A leucine set between glycines, in a loop beside a short helix, is the most distinctive residue of this site. The target is an NAD(P)-binding domain protein from Sordariomycetes, and the binder is a 72-residue helical miniprotein.

Target sequence: MATPVPVASLGRDAKVSEAVRERLLPDYDVVHTCLDLSAAEVELPALFAGDLTIANAAGLGSNVSKPAGERAVPKIVLFGGDIPDDEVSRVTAAIRARTPSIRSIKVSKLDVLKAGGLGPNPDVIAKVYRKKIAKEEA

Starting binder: SSLTEEERVGLYTRRSIRDYPRHRREVLEESRRKGFSEEEMREVLRMFEELRLRVLRSIPEYAAGVKAGKYR

Predicted starting complex, target first:
Amino acid sequence: MATPVPVASLGRDAKVSEAVRERLLPDYDVVHTCLDLSAAEVELPALFAGDLTIANAAGLGSNVSKPAGERAVPKIVLFGGDIPDDEVSRVTAAIRARTPSIRSIKVSKLDVLKAGGLGPNPDVIAKVYRKKIAKEEA
Amino acid sequence: SSLTEEERVGLYTRRSIRDYPRHRREVLEESRRKGFSEEEMREVLRMFEELRLRVLRSIPEYAAGVKAGKYR
């Protein structure tokens, strides 16, 4: 059985974040979720650079329940629709300062509307994340 | 007790209907921050209204009201 691709996220709503994590499995595993900019600017650059002991202030993501040696380093950072574009840019740049090759993906509230979601519907959010991560080749 | 996938989707959809005024306001704010023109803003509102009515028709609790003309 293939191992899920590890990803990390910054959002504002713990319940939506956990529901989206459930819907991204088994293909993608959200190993670490931050719920505020301050935590994201500290935790995500270290985590993407391989620091598996870094604190998780929100306590969200599959790394939380694992000892450090079993944790995964994420390959993609995901941003929810409540995150302003300038914060997306700041966090992405902070991660890339140490790990240049990471992918950065945002699903905005407008993206969700276009995909048929009348609000923060975790099914629609996960579907759009999957589509953006896959970057379908025509 | 565990919920089926369909029951979980239904709960999030019903919450979206309940919270519609706030979600609409937030999307409009995002669109304004991104510099959407007045025409683009009207298209966003049209998309919202179309989707809201479609979702309302899909939920038995609300479908009678839509059929009776309670939509706006």

At the start, that leucine, target Leu118, lies among binder Ser16 and Tyr20 of helix 1 and Phe48, Leu51 and Val55 of helix 2. All structures and effects on binding here are computed, not measured. Each step alters the template, meaning the best design so far, and every change is to the binder.

## Step 1: R8Q

The change under evaluation is R8Q, and the result is a looser predicted binder than the template. Binder Arg8, on helix 1, only grazes target Glu22. The glutamine variant cannot be placed reliably, so its contacts offer no explanation. Arg8 stays.

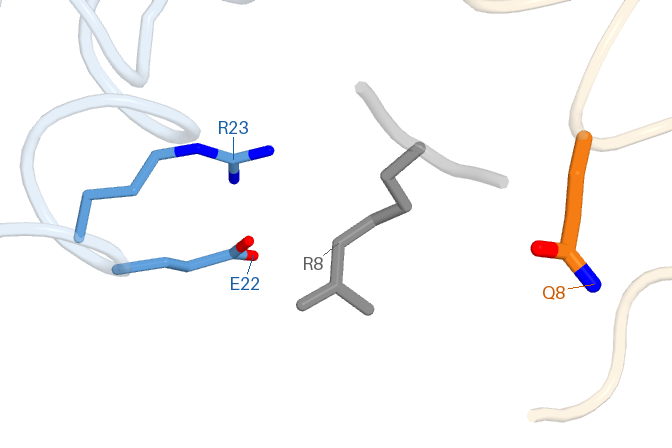
R8Q laid onto the template's pose near target Glu22 and Arg23, with the old side chain gray, the new one orange and target residues blue. These views use one predicted model apiece and draw its polar contacts as dashes; the text counts only contacts that most of the models share.

## Step 2: H23F

It would seem that H23F leaves predicted affinity higher. Binder His23, on helix 1, rests against target Gly119 and Pro120. In a shifted pose, Phe23 meets target Lys109, Val112, Leu113, Leu118 and Gly119. The nonpolar ring probably suits this largely hydrophobic patch, outweighing contacts lost by binder Tyr12 and Ser16. Phe23 enters the template.

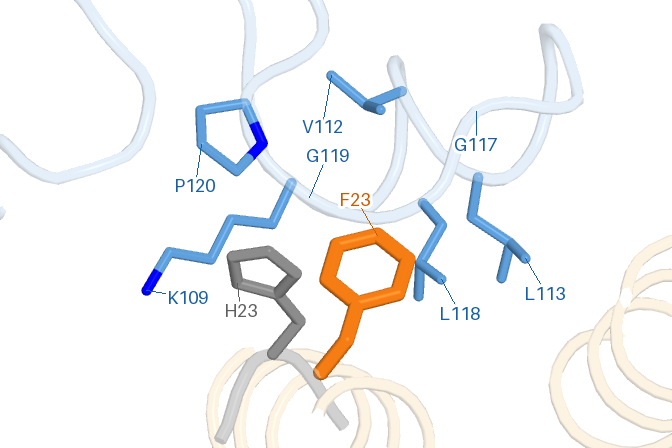
H23F among target Lys109, Val112, Leu113 and the loop from Gly117 to Pro120.

## Step 3: F48A

Entry F48A is predicted to be favorable for binding. On helix 2, both phenylalanine and alanine touch target Leu113. Elsewhere, binder Tyr12 regains target Pro122, and binder Arg15 reaches target Pro120 and forms a salt bridge with target Asp13, though binder Phe23 and Leu51 lose some contact. Removing bulk may let the helices settle differently. Ala48 is carried forward.

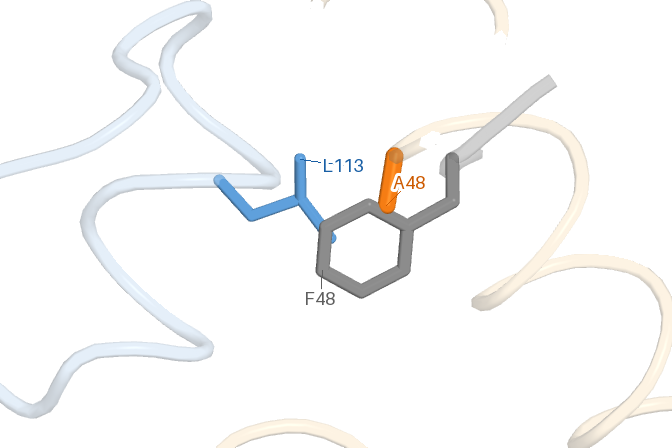
F48A beside target Leu113.

## Step 4: L11F

Here L11F is evaluated, and the variant is modelled to bind about as tightly as the template. Binder Leu11, on helix 1, has no lasting target contact, and Phe11 merely brushes target Lys15. A new hydrogen bond from binder Ser16 to the backbone of target Leu118 brings no evident benefit. Leu11 stays.

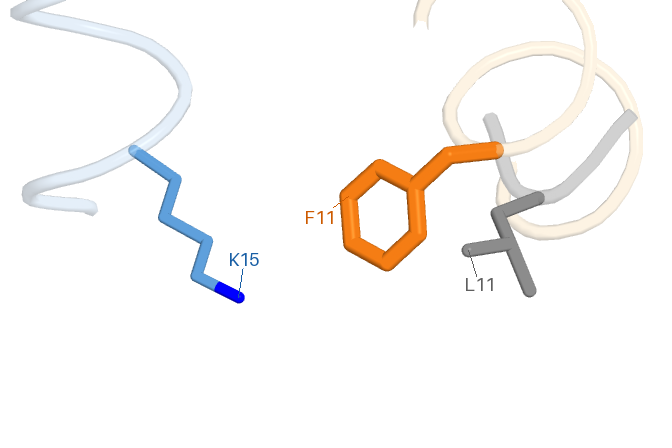
L11F near target Lys15.

## Step 5: R8Q

On the current template, R8Q appears to leave computed affinity lower. Neither side chain holds a steady target contact. Binder Leu3 and Glu7 now reach target Lys15, but binder Tyr12, Arg15 and Ser16 lose their links to target Pro122, Asp13 and Leu118, respectively, which may be a poor trade. The change is dropped.

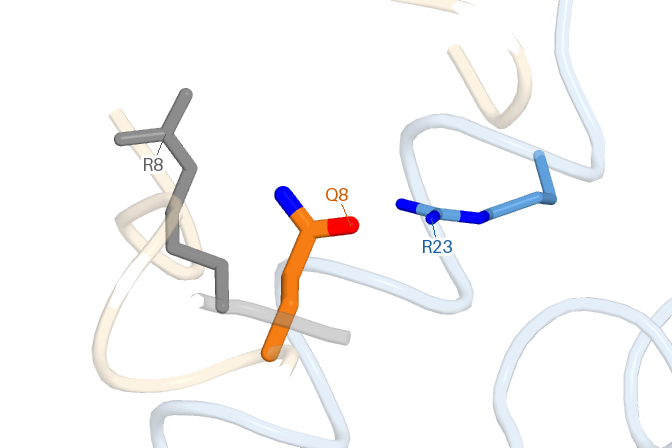
R8Q near target Arg23.

## Step 6: G10L + E26M + E43D + L51V

For G10L + E26M + E43D + L51V, the predicted effect on binding is favorable. Binder positions 10 and 43 make no stable target contact before or after. On helix 1, Met26 still touches target Lys109, giving up the glutamate's salt bridge but also its likely repulsion from target Asp82.

On helix 2, Val51 keeps the leucine's contacts with target Gly116, Gly117 and Leu118 and adds Leu113. Binder Arg54 gains a hydrogen bond to the backbone of target Gly116, and binder Phe23 recovers target Val112. The shorter valine may let the loop approach, but no single change can be credited. All four enter the template.

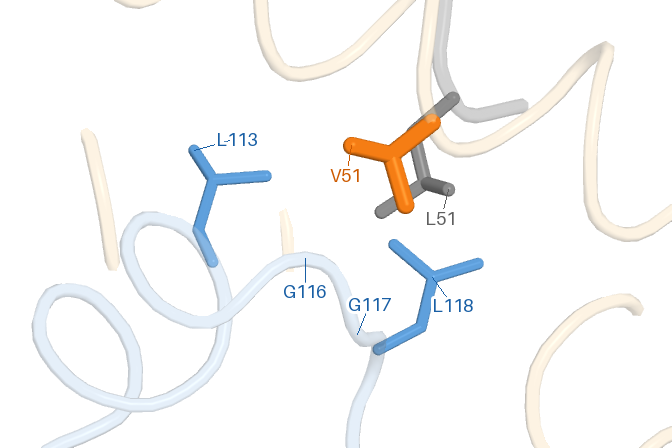
L51V against target Leu113, Gly116, Gly117 and Leu118.

## Step 7: M47L

With M47L under evaluation, the binder is expected to hold about as tightly as the template. Both side chains lean on target Leu113 from helix 2, suggesting that either nonpolar residue serves. Met47 stays.

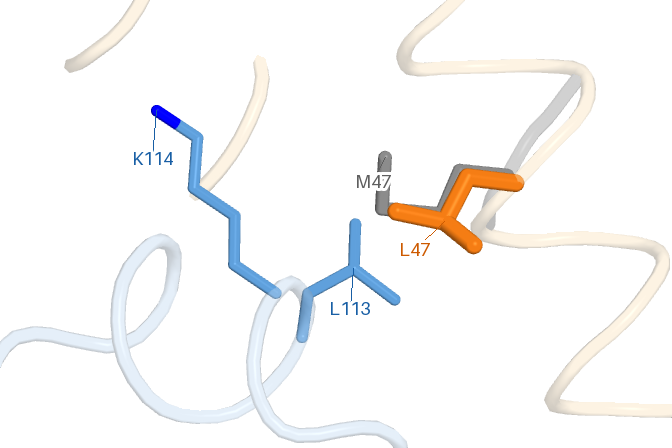
M47L beside target Leu113 and Lys114.

## Step 8: R8Q

On this template, R8Q seems to leave predicted affinity where it was. Binder Arg8 now forms a salt bridge with target Glu22 but sits near the like charge of target Arg23. Gln8 instead hydrogen-bonds to that arginine. The gains and losses plausibly cancel, and the template is unchanged.

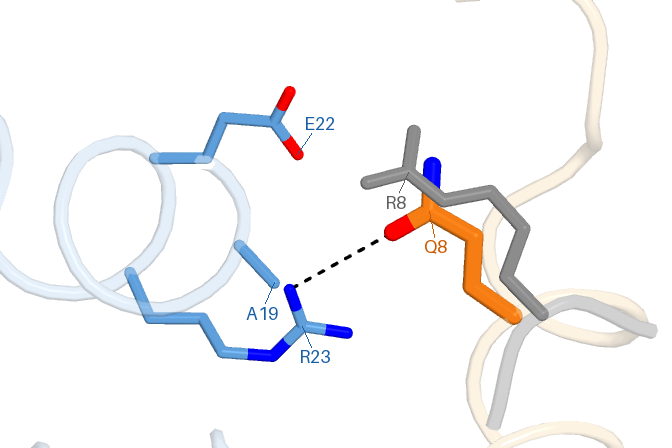
R8Q with target Ala19, Glu22 and Arg23.

## Step 9: Y12F + K34R

Entry Y12F + K34R is computed to be strongly unfavorable for binding. On helix 1, Tyr12 touches target Ala19 and Pro122 and hydrogen-bonds to the backbone of target Lys15, while binder Lys34 only skims target Leu110. The variant has no dependable pose. Loss of the tyrosine hydroxyl is the likelier cause, though it is not tested alone. Neither change is kept.

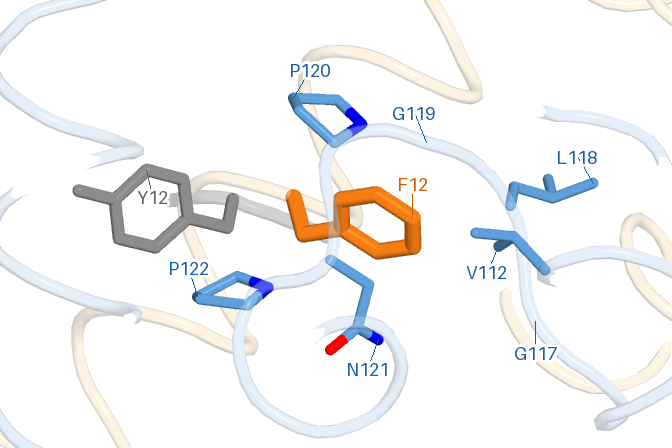
Y12F laid onto the template's pose, with target Val112 and Gly117 through Pro122.

## Step 10: V51L + K67A

The pair evaluated is V51L + K67A, and it gives a far looser predicted binder than the template. Binder Leu51 still meets target Gly116 through Leu118 but lacks valine's contact with target Leu113. Binder Phe23 loses target Val112, and binder Arg54 loses its hydrogen bond to target Gly116. Position 67, further along helix 2, has no steady target contact either way, so suspicion falls mainly on the longer leucine. The template stands.

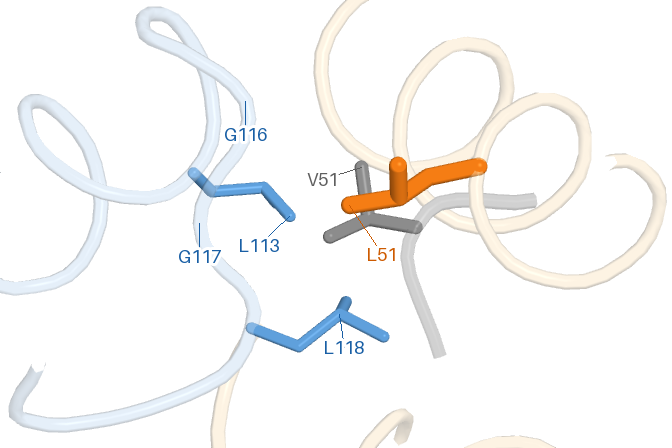
V51L against target Leu113, Gly116, Gly117 and Leu118.

## Step 11: S16K + V51H

It would seem that S16K + V51H leaves modelled affinity much lower. Binder Ser16 and Val51 both touch target Leu118, and the variant cannot be positioned with confidence. Larger polar side chains may crowd the loop, with either or both responsible. Both are discarded.

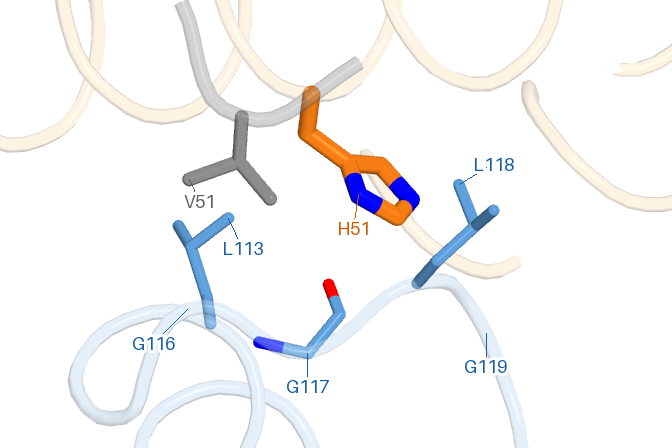
V51H with target Leu113 and Gly116 through Gly119.

## Step 12: R22Y

For R22Y, the predicted effect on binding is neutral. Binder Arg22, on helix 1, forms a salt bridge with target Asp82 while lying near the positive target Lys109. Tyr22 hydrogen-bonds to the same aspartate, so the lost attraction may be offset by relief from repulsion. Arg22 stays.

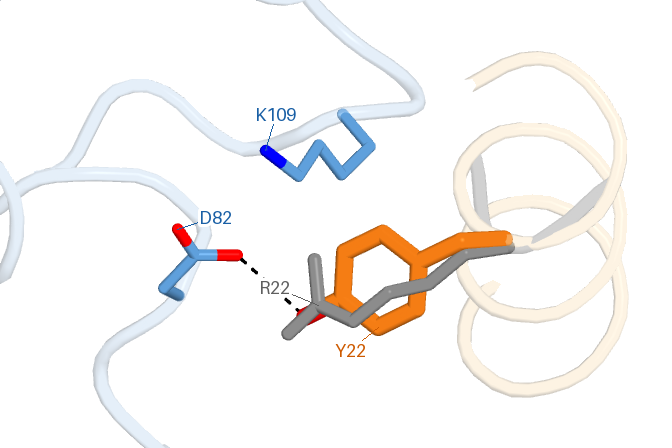
R22Y near target Asp82 and Lys109.

## Step 13: R8Q + L11F

Now R8Q + L11F is evaluated, and the result is a tighter predicted binder than the template. As in step 8, Gln8 replaces the arginine's mixed charge interactions with a hydrogen bond to target Arg23. Binder position 11 has no persistent target contact with either side chain. R8Q alone is neutral on this template, as is L11F on an earlier one, and the contacts do not explain their joint gain. Both are carried forward.

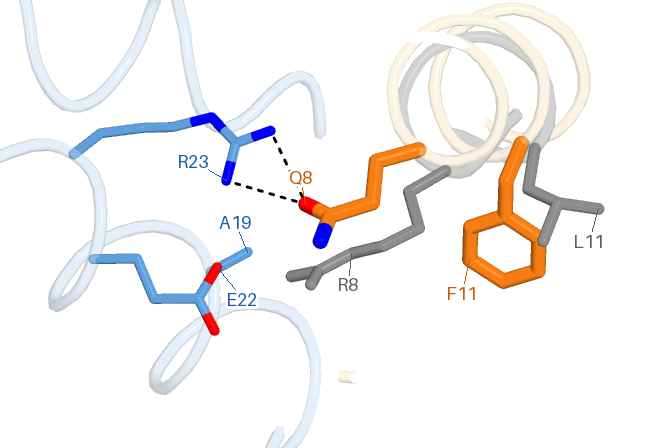
R8Q + L11F with target Ala19, Glu22 and Arg23.

## Step 14: S16N

S16N appears to leave predicted affinity lower. Binder Asn16 keeps serine's contact with target Leu118, adds target Gly119 and hydrogen-bonds to the backbone of target Pro120. However, binder Tyr12, Arg15 and Arg22 lose their links to target Ala19, Pro120 and Asp82, respectively. Despite some other new contacts, the larger residue may nudge helix 1 out of place. Ser16 stays.

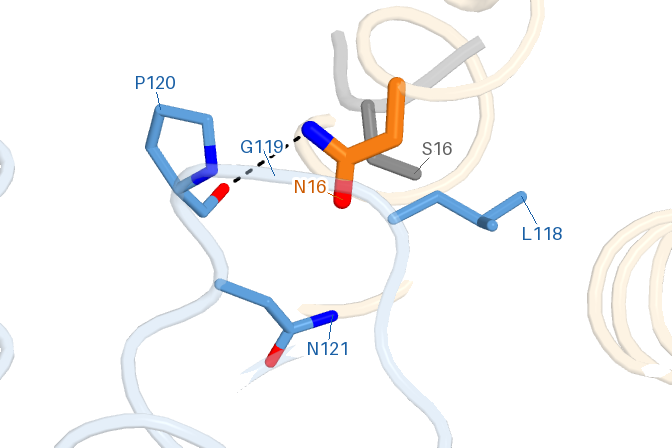
S16N beside target Leu118, Gly119, Pro120 and Asn121.

## Step 15: A48W

Entry A48W is predicted to be highly unfavorable for binding. Binder Ala48 sits against target Leu113, and no trustworthy pose emerges with tryptophan. Together with step 3, this suggests there is little room for an aromatic ring. Ala48 stays.

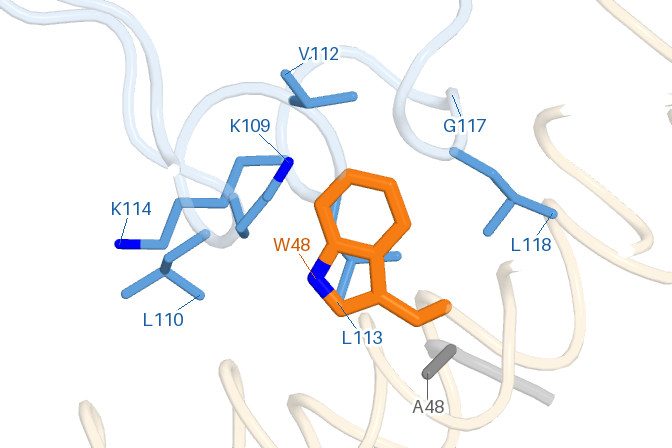
A48W laid onto the template's pose near target Leu110, Leu113, Lys114 and Leu118.

## Step 16: E30V

The change evaluated is E30V, and the binder is modelled as far looser than the template. Binder Glu30, on helix 1, touches target Leu110 and hydrogen-bonds to its backbone and to target Ser108. Valine's side chain cannot make these bonds, which probably explains the loss, although the variant's pose is uncertain. Glu30 stays.

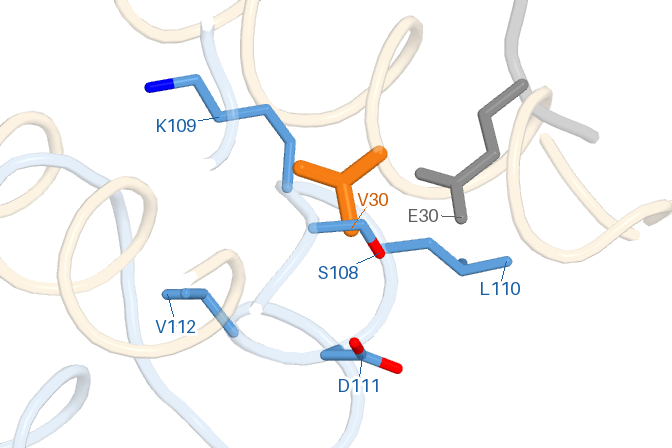
E30V laid onto the template's pose near target Ser108, Lys109, Leu110, Asp111 and Val112.

## Resulting design

The best design is the template from step 13, carrying R8Q + G10L + L11F + H23F + E26M + E43D + F48A + L51V. It is predicted to bind far better than the start, with a confidently modelled interface.

Final binder: SSLTEEEQVLFYTRRSIRDYPRFRRMVLEESRRKGFSEEEMRDVLRMAEEVRLRVLRSIPEYAAGVKAGKYR

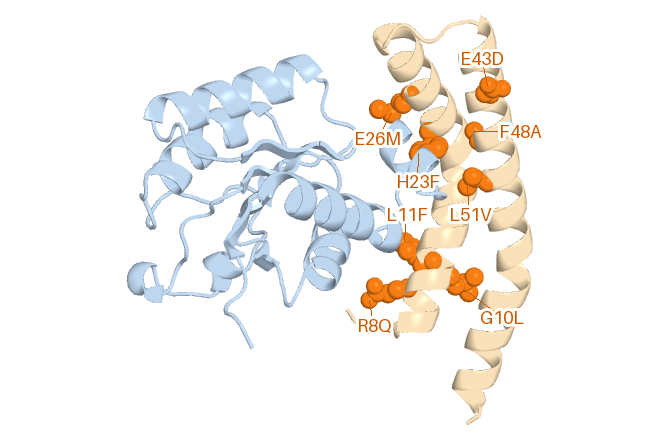
The whole final complex, with the target pale blue, the binder pale orange and side chains that differ from the start as orange spheres.

## What the target wants

The predictions favor a close, mostly nonpolar fit around target Leu113 and Leu118. The binder supplies phenylalanine at 23, small residues at 16 and 48, methionine or leucine at 47, and probably valine at 51. Binder Tyr20 and Val55, never varied, complete the surround.

Polar anchors appear to hold the edges: binder Glu30 at target Ser108 and Leu110, and probably the hydroxyl of binder Tyr12 at the backbone of target Lys15. Bonds from binder Arg15 to target Asp13 and from binder Arg54 to target Gly116 accompany predicted gains. Binder position 22 accepts arginine or tyrosine, and Gln8 is favored only alongside Phe11.

The predictions disfavor aromatic bulk at binder position 48, asparagine at 16 and valine at 30. Less certainly, because those changes come in pairs, they also argue against lysine at 16, leucine or histidine at 51, and removing the hydroxyl at 12.